The target is a hemerythrin-like domain-containing protein from Rubricoccus marinus.

Target sequence (residues written without a prefix): MRGGMGEDMDTIHALLADHQAIERRVVDRSDGVETWTESDDPEVAARIREHVRQMDARLEDGRPIRRWDPLFAEIFEHADAITMEIEDTERGVRVVETSNDPYVVRLIQQHAHRAVSEFVDRGMDRAHEPTPLPEGY

Starting antibody Fv (heavy chain H: and light chain L:, each numbered sequentially): VH: EVQLVESGGGLVQPGGSLRLSCAASGYPALKEDVHWVRQAPGKGLEWVGMIDPVDGDTRFNPNFKDRFTISADTSKNTAYLQMNSLRAEDTAVYYCATILITLNSLIYWGQGTLVTVSS VL: DIQMTQSPSSLSASVGDRVTITCKSSQSLLSSHSKLNYLAWYQQKPGKAPKLLIYWASYLESGVPSRFSGSGSGTDFTLTISSLQPEDFATYYCQQNLDYPWTFGQGTKVEIK

Computed backbone of the complex, before any changes:
């Protein structure tokens, strides 16, 4: 699947393909971000929940994705400073991402606004574009 | 911009060996899989193999029966194709190419290097 | 191994013509999980490296003109050029990227009539 890609990369590609079915809210916190990622399509909602847990596992295991993207590379360099709390909702998932390191908080917020929300808005067209590091970082 | 440059092609006798290089520059250099694809004169494209340069995992087209190996040196941003026991049917232009994982497709290509296997 | 068969092997066409090229795989390229088809299309001009046109069967690569489109699912795929332009005379390849070894179709040469 890459030829032999793992299931979690296949899930990412499916969400990018179905991006128009995804609704998202992002609320900044002083210590991170709170997000809701949801869909009226139950199959998409299930994939959202699966994806979030797959990404949490990658952070814990130090198994990066998008290694070429400057923001993703920097996030994975600081994975041990990120706490992710995941709660299922009826239509998807609520996630709180936090850090005690104010520089990592800026990475978390940049990721939520300039990567994930843009992936949801633009889908596959956004996927091959890099994400800049936060201003002043 | 990503740039890939192959080198090391040339004339070699049957049974001989040759090492091709694929030098990468730009963003993202050797952080994604590197593939080798060849094209015999007047013929189509044939996938040779690949390497994930981060963990060294390789895959090969079984048509080459262990005659070829692929390696990478990330400190030099260079991947290599080592070809042994060369035969006339190995005469081709050899391309290196990289993917972006979200496309899973060969988006960046070098211009190729010609290998001629002839007596 | 997944075999890829293109049709036709060559064609002659005039500027402005609609051109279709078909590609058939020996196995389904559709992921049951993602519902994506693991198929790409490339354009190659003489003396040049191939250029990616289409990925995931139907997604147009950045900078590729909108007259190119890809369609199909499972084992049967089509590349369409809606109004052929002078720069489109080239050889076109389909390629499966579902399983190793990755395999290409034999190519379709589009020539000026």
């Amino acid at each position: 699947m890459r030829g032999g890609m793992g299931e979690d990369m296949d899930t990412i590609h499916a969400l990018l393909a179905d991006h128009q079915a995804i609704e998202r809210r992002v609320v900044d916190r002083s210590d991170g971000v709170e997000t809701w990622t949801e869909s009226d399509d139950p199959e998409v909602a299930a994939r959202i929940r699966e994806h979030v847990r797959q990404m949490d596992a990658r952070l814990e295991d130090g198994r990066p994705i998008r290694r070429w993207d400057p923001l993703f590379a920097e996030i994975f360099e600081h994975a041990d400073a990120i706490t992710m709390e995941i709660e299922d909702t009826e239509r998807g998932v609520r996630v709180v991402e936090t850090s005690n390191d104010p520089y990592v908080v800026r990475l978390i917020q940049q990721h939520a606004h300039r990567a994930v929300s843009e992936f949801v808005d633009r889908g596959m067209d956004r996927a091959h574009e890099p994400t800049p590091l936060p201003e002043g970082y | 911009e990503v740039q890939l440059v192959e080198s090391g092609g040339g004339l070699v006798q049957p049974g001989g060996s040759l090492r091709l290089s694929c030098a990468a520059s730009g963003y993202p250099a050797l952080k994604e899989d590197v593939h080798w694809v060849r094209q015999a004169p007047g013929k189509g494209l044939e996938w040779v193999g690949m390497i994930d340069p981060v963990d060294g995992d390789t895959r090969f087209n079984p048509n080459f029966k262990d005659r070829f190996t692929i390696s990478a040196d990330t400190s030099k941003n260079t991947a290599y194709l080592q070809m042994n026991s060369l035969r006339a049917e190995d005469t081709a232009v050899y391309y290196c190419a990289t993917i972006l994982i979200t496309l899973n497709s060969l988006i960046y290509w070098g211009q190729g290097t010609l290998v001629t296997v002839s007596s | 191994d997944i075999q890829m068969t293109q049709s036709p092997s060559s064609l002659s066409a005039s500027v402005g013509d609609r051109v279709t090229i078909t590609c058939k795989s020996s196995q389904s390229l559709l992921s049951s999980h993602s519902k994506l088809n693991y198929l790409a299309w490339y354009q190659q001009k003489p003396g040049k490296a191939p250029k990616l046109l289409i990925y995931w069967a139907s997604y147009l690569e950045s900078g590729v003109p909108s007259r190119f489109s890809g369609s199909g699912s499972g084992t049967d795929f089509t590349l369409t050029i809606s109004s052929l332009q002078p720069e489109d005379f080239a050889t076109y390849y389909c390629q499966q990227n579902l399983d190793y070894p990755w395999t290409f179709g034999q190519g379709t040469k589009v020539e000026i009539k």

All structures and binding outcomes here are computed predictions, and none comes from an experiment.

What does L:Ser62Leu, in CDR-L2, do to the starting design? Predicted binding stays about the same. Serine only grazes His128, and leucine finds no lasting partner, so its greasy side chain appears to go unused. Elsewhere, H:Thr102 meets His13, L:Trp102 meets Gly3 and L:Glu61 hydrogen-bonds to His128, with no net benefit. The starting design remains the parent, the leading design on which each step is made and against which it is judged.

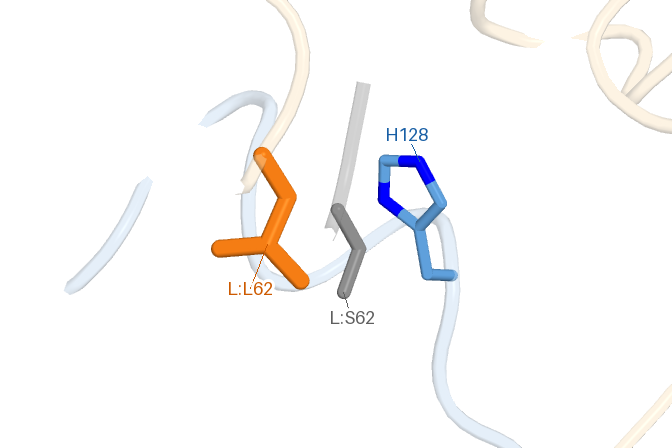
L:Ser62Leu beside His128, with the old side chain in gray, the new one in orange and target residues in blue. Dashes in these pictures mark polar contacts in a single prediction; some don't hold up in repeat predictions, and the text doesn't count them.

How does L:Asp99Ala, in CDR-L3, fare? The calculation is indifferent, and the parent stays. Aspartate brushes Met1 and Gly3 at the target's N-terminus, while alanine brushes only Gly3. H:Tyr27 also loses its hydrogen bond to the Asp69 backbone. The carboxylate seems to contribute little at this edge of the interface.

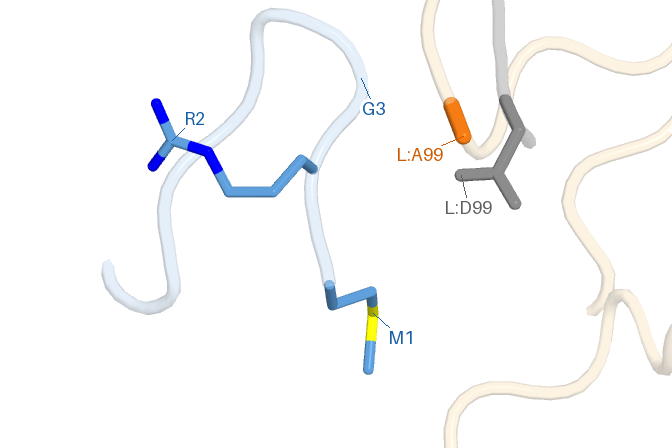
L:Asp99Ala with Met1, Arg2 and Gly3.

What follows from H:Lys31Tyr, in CDR-H1? This change is predicted to improve binding and is carried forward. Lysine makes a backbone hydrogen bond to Arg67, whereas tyrosine lies against both Arg67 and Trp68 in a target loop. A flat ring can cover arginine and tryptophan side chains, which may explain the gain. Other contacts shift too: H:Leu103 reaches Met124, L:Tyr38 hydrogen-bonds to His13, and H:Tyr27 loses its bond to the Trp68 backbone.

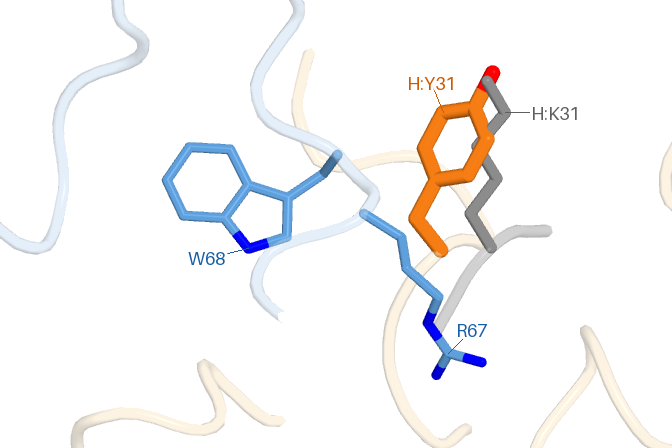
H:Lys31Tyr with Arg67 and Trp68.

What is the effect of H:Leu100Ser, in CDR-H3? It is expected to hurt, so leucine stays. Leucine rests against both Trp68 and His128, while the small, polar serine merely skims His128. Contacts also disappear between H:Ile101 and Met9, H:Thr102 and Leu16, and L:Tyr100 and Gly4. Leucine's nonpolar bulk probably fills the space between the target's rings and helps seat the rest of CDR-H3.

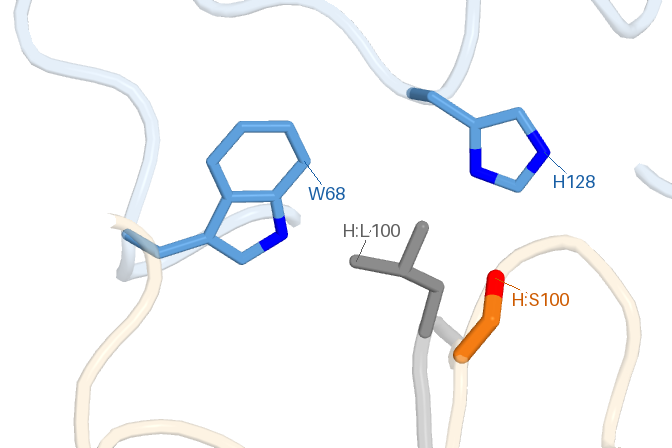
H:Leu100Ser with Trp68 and His128.

How does L:Tyr100Ile, in CDR-L3, compare with the parent? The two are level in the calculation, and tyrosine is kept. Tyrosine lies along Gly3 and Gly4 and hydrogen-bonds to their backbone. Isoleucine cannot make those bonds and touches Met1 instead. This glycine-rich tail is probably flexible enough to offer alternative contacts of similar worth.

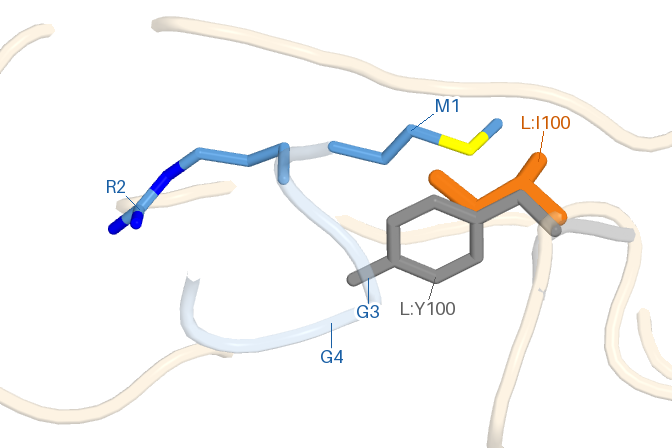
L:Tyr100Ile with Met1, Arg2, Gly3 and Gly4.

What happens with L:Asp99Val? Predicted binding is essentially unchanged, and the parent stands. In this parent, aspartate hydrogen-bonds to the Arg2 backbone, whereas valine makes only a glancing contact with Gly3. A hydrogen bond at an exposed edge competes with water, which may be why losing it costs nothing evident.

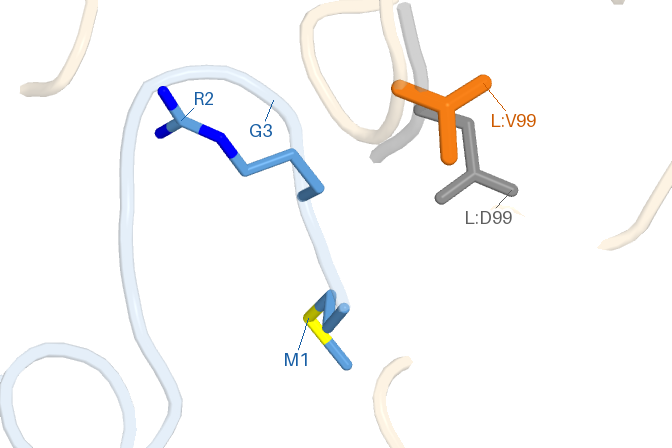
L:Asp99Val with Met1, Arg2 and Gly3.

Where does H:Val54Thr, in CDR-H2, leave the design? It has no clear effect on predicted binding and is not adopted. Threonine has nearly valine's shape, with a hydroxyl replacing a methyl, and both sit against Arg67. H:Leu103 loses contact with Met124 without an evident penalty. Shape may matter more than polarity here.

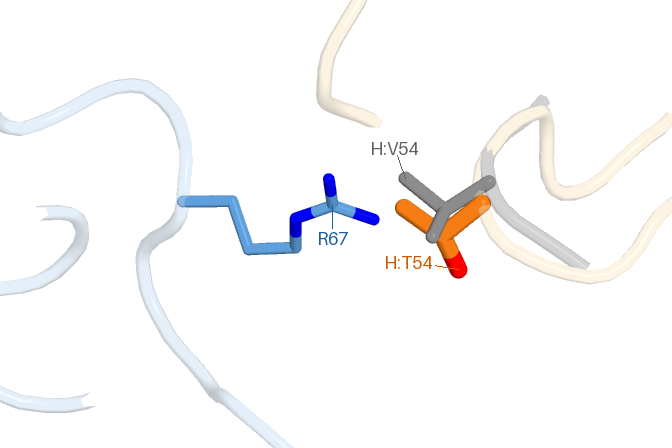
H:Val54Thr with Arg67.

What does the calculation make of L:Ser62Asp? It disfavors the change, and serine remains. Aspartate makes fuller contact with His128 than serine does, and L:Tyr38 gains a contact with Arg2. However, the L:Ser34 backbone bond to Asp10, the L:Tyr38 bond to His13 and the H:Leu103 contact with Met124 all disappear. Since leucine was tolerated, size is an unlikely cause. The added charge, next to L:Glu61, may shift the fit at the expense of more useful contacts.

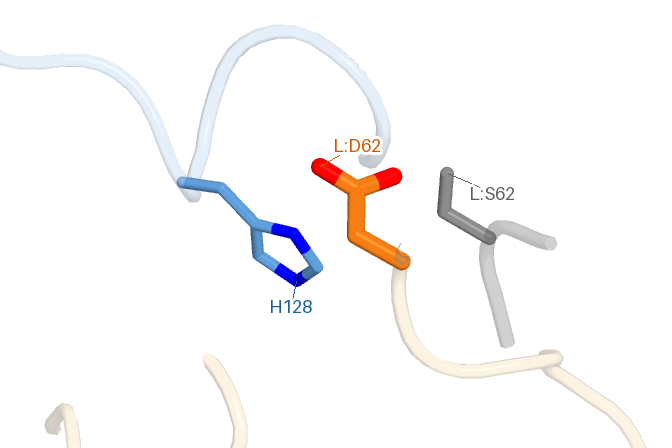
L:Ser62Asp with His128.

How does the design respond to L:Leu36Tyr, in CDR-L1? The change is predicted to impair binding severely and is dropped. Leucine sits against His13 on a target helix. With tyrosine, the complex cannot be placed reliably, so there are no new contacts to interpret. The longer, rigid ring may not fit against the helix, but that is only an inference.

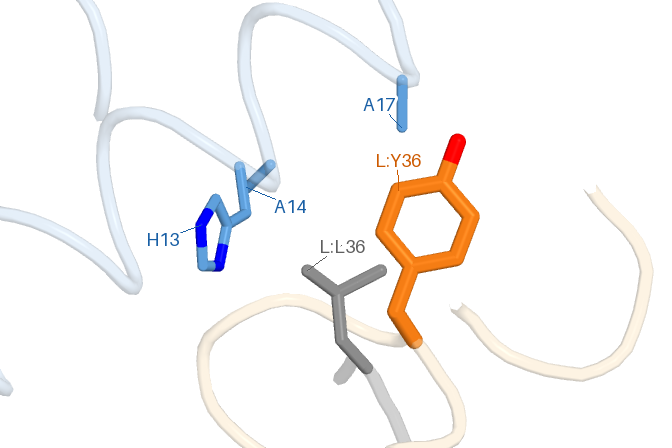
L:Leu36Tyr with His13, Ala14 and Ala17.

What comes of H:Ile101Asp, in CDR-H3? The calculation favors it, and it joins H:Tyr31 in the new parent. Isoleucine contacts Met5 and Met9, and its backbone hydrogen-bonds to His13. Aspartate gives up Met5, keeps the Met9 contact and the His13 bond, and adds a hydrogen bond to the Arg66 backbone. Linking the helix to the Arg66 loop from a single position plausibly steadies the complex.

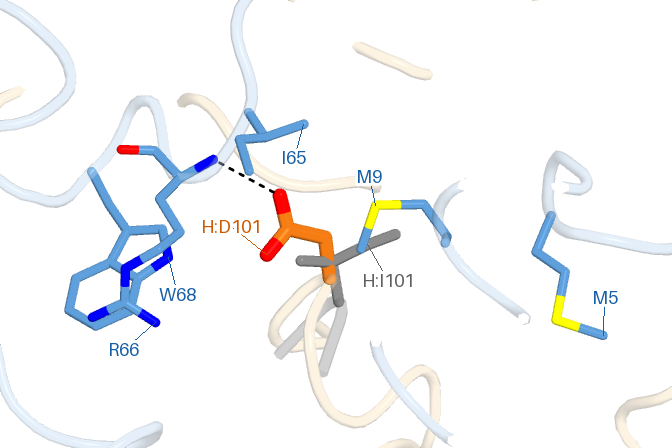
H:Ile101Asp with Met5, Met9, Ile65, Arg66 and Trp68.

What about L:Tyr100Leu? It is expected neither to help nor to hurt, and the parent is unchanged. Tyrosine covers Gly3 and Gly4, while leucine has no persistent contact with the target. Together with the isoleucine result, this suggests that the interface depends little on this side chain's hold on the tail.

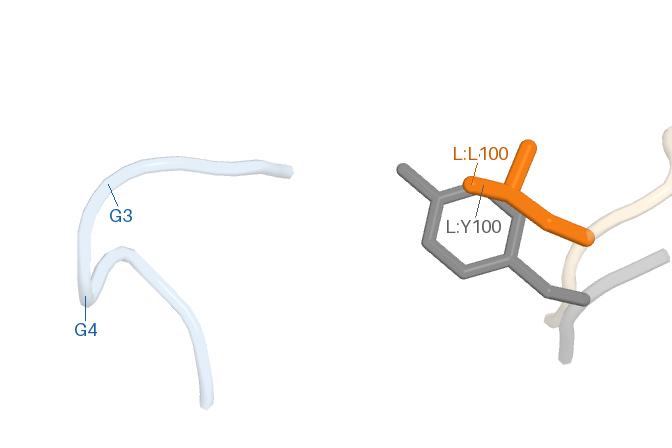
L:Tyr100Leu with Gly3 and Gly4.

What is the outcome of L:Trp56Asn, in CDR-L2? It is strongly disfavored by the calculation, so tryptophan stays. The broad indole spans His13, Ala17 and Met124, whereas asparagine only just reaches His13. CDR-L1 loosens as well: L:His33 loses its contact with Asp10 and its backbone bond to Arg47, and L:Ser34 loses its backbone bond to Asp10. Tryptophan appears to anchor the light chain across a helical surface that a small amide cannot cover.

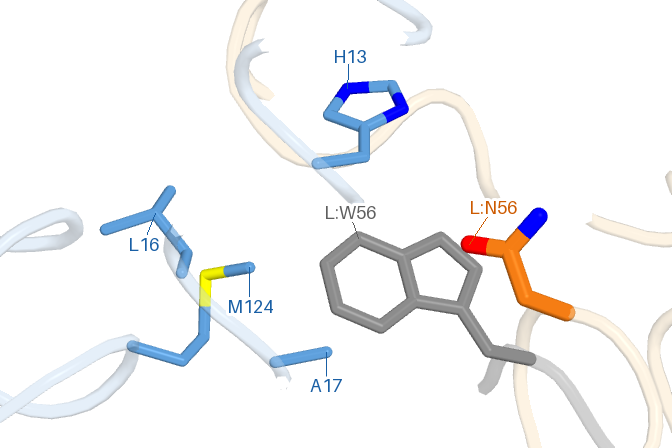
L:Trp56Asn with His13, Leu16, Ala17 and Met124.

How does H:Asp101Phe turn out? The calculation rates it about equal to the parent, which keeps aspartate. The hydrogen bonds to His13 and the Arg66 backbone go, but the ring nestles among Met9, Ile12, Ile65 and Arg66. H:Tyr27 also gains bonds to the backbone of Trp68 and Asp69. Negative charge is therefore not required. Aspartate and phenylalanine both reach Arg66, which isoleucine does not, so engaging that loop may be what counts, whether by hydrogen bonding or by close packing.

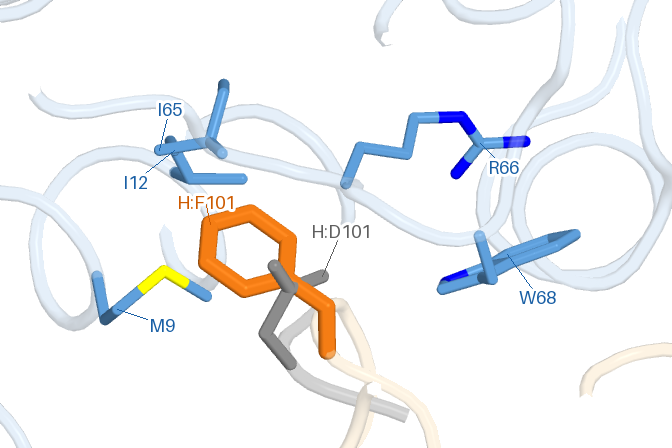
H:Asp101Phe with Met9, Ile12, Ile65, Arg66 and Trp68.

What does L:Tyr38Gln, in CDR-L1, do? It is predicted to impair binding and is set aside. Tyrosine leans on Met5 and Asp10 and hydrogen-bonds to Asp10 and His13. Glutamine holds none of these, and L:Ser34 also loses its bonds to Asp10. A new contact between H:Thr102 and Ala127 does not compensate. Glutamine can form hydrogen bonds, but it probably lacks the reach and rigidity with which tyrosine presents its hydroxyl to the helix.

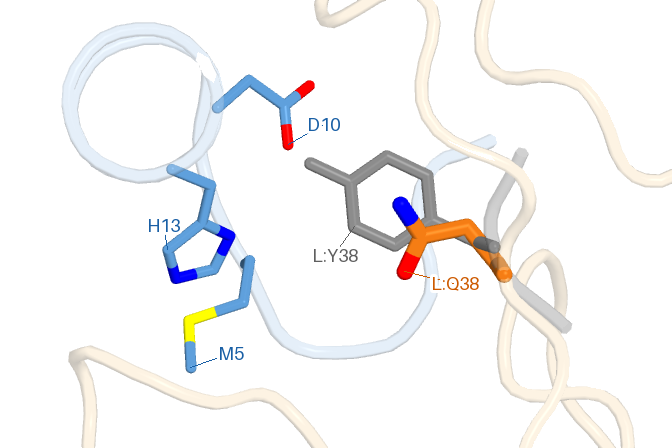
L:Tyr38Gln with Met5, Asp10 and His13.

How does L:Asp99Glu compare? Predicted binding hardly moves, and aspartate is retained. Aspartate only skirts Arg2 and Gly3 in this parent. The longer glutamate settles against Arg2, though without a salt bridge, and L:Tyr100 gains a hydrogen bond to the Gly3 backbone. As with alanine and valine, adjusting contacts with the tail seems to matter little.

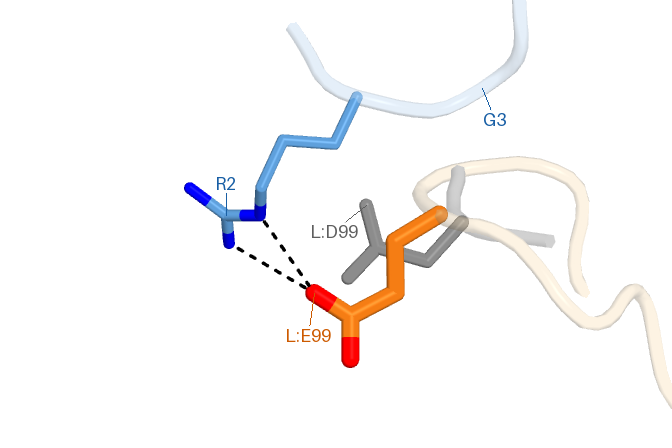
L:Asp99Glu with Arg2 and Gly3.

What results from L:Tyr59Asp, in CDR-L2? This change is expected to hurt greatly and is discarded. Tyrosine covers Ala17, while aspartate has no stable contact with the target. L:Trp56 also loses Ala17, and L:Ser34 loses its backbone bond to Arg47, although H:Leu103 gains a contact with His128. A short, charged side chain is a poor partner for alanine's methyl group, and the size of the penalty suggests that tyrosine also supports the placement of L:Trp56.

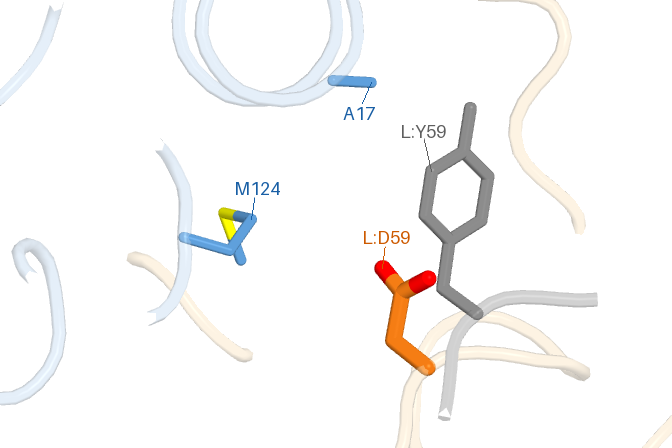
L:Tyr59Asp with Ala17 and Met124.

What happens when H:Tyr31Lys restores the original residue? It is favored by the calculation and is carried forward. In this background, both residues make a backbone hydrogen bond to Arg67 and lie against Arg67 and Trp68, lysine presumably using its long hydrocarbon stem. The only gain is a bond from L:Tyr100 to the Gly3 backbone, which also appeared in a neutral step, so the contacts do not explain the result. The opposite change was favored before H:Asp101 was present. The preference may depend on that background or reflect variation between predictions, and the ring cannot be called a general advantage.

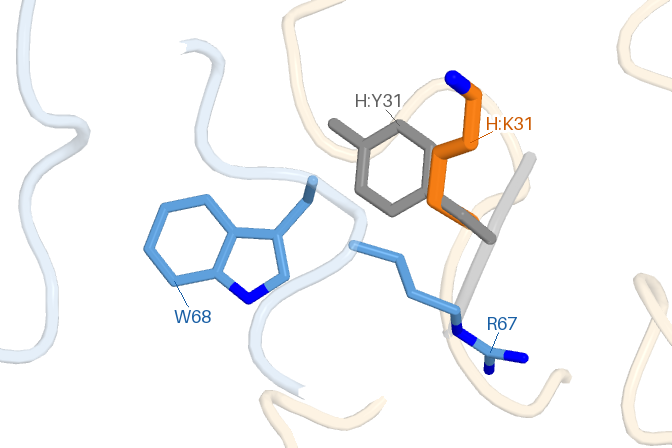
H:Tyr31Lys with Arg67 and Trp68.

This last design is the best overall. It is predicted to bind far better than the start, with a confidently modelled interface, and because H:Lys31 is restored, it differs only by H:Ile101Asp.

Final sequence: VH: EVQLVESGGGLVQPGGSLRLSCAASGYPALKEDVHWVRQAPGKGLEWVGMIDPVDGDTRFNPNFKDRFTISADTSKNTAYLQMNSLRAEDTAVYYCATILDTLNSLIYWGQGTLVTVSS VL: DIQMTQSPSSLSASVGDRVTITCKSSQSLLSSHSKLNYLAWYQQKPGKAPKLLIYWASYLESGVPSRFSGSGSGTDFTLTISSLQPEDFATYYCQQNLDYPWTFGQGTKVEIK

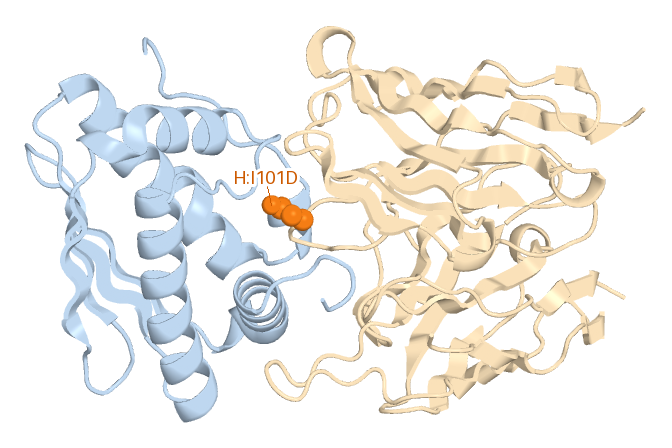
The final complex, with the target in pale blue, the binder in pale orange and the side chain that differs from the start as orange spheres.

What does this target want from a binder? The predictions favor broad aromatic cover of its helical surface, with L:Trp56 over His13, Ala17 and Met124, and L:Tyr59 over Ala17. Beside them, they favor L:Tyr38 for hydrogen bonding to Asp10 and His13, and a moderately sized nonpolar residue, L:Leu36, against His13. L:His33 and L:Ser34 add a polar network around Asp10 and Arg47. Neither was changed directly, but parts of that network disappear in several disfavored designs.

On the heavy chain, the predictions favor nonpolar bulk at H:Leu100, against Trp68 and His128, and a residue at H:101 that reaches from Met9 to Arg66, with aspartate and phenylalanine about equal. The Arg67 and Trp68 loop accepts lysine or tyrosine at H:31 and valine or threonine at H:54, while H:Asp52, which was never varied, forms a salt bridge with Arg67.

The changes to avoid, by these predictions, are smaller polar replacements for L:Trp56, L:Tyr59, L:Tyr38 or H:Leu100, tyrosine at L:36 and aspartate at L:62. L:99 and L:100, which face the target's N-terminal tail, tolerate every change tried but offer no predicted gain.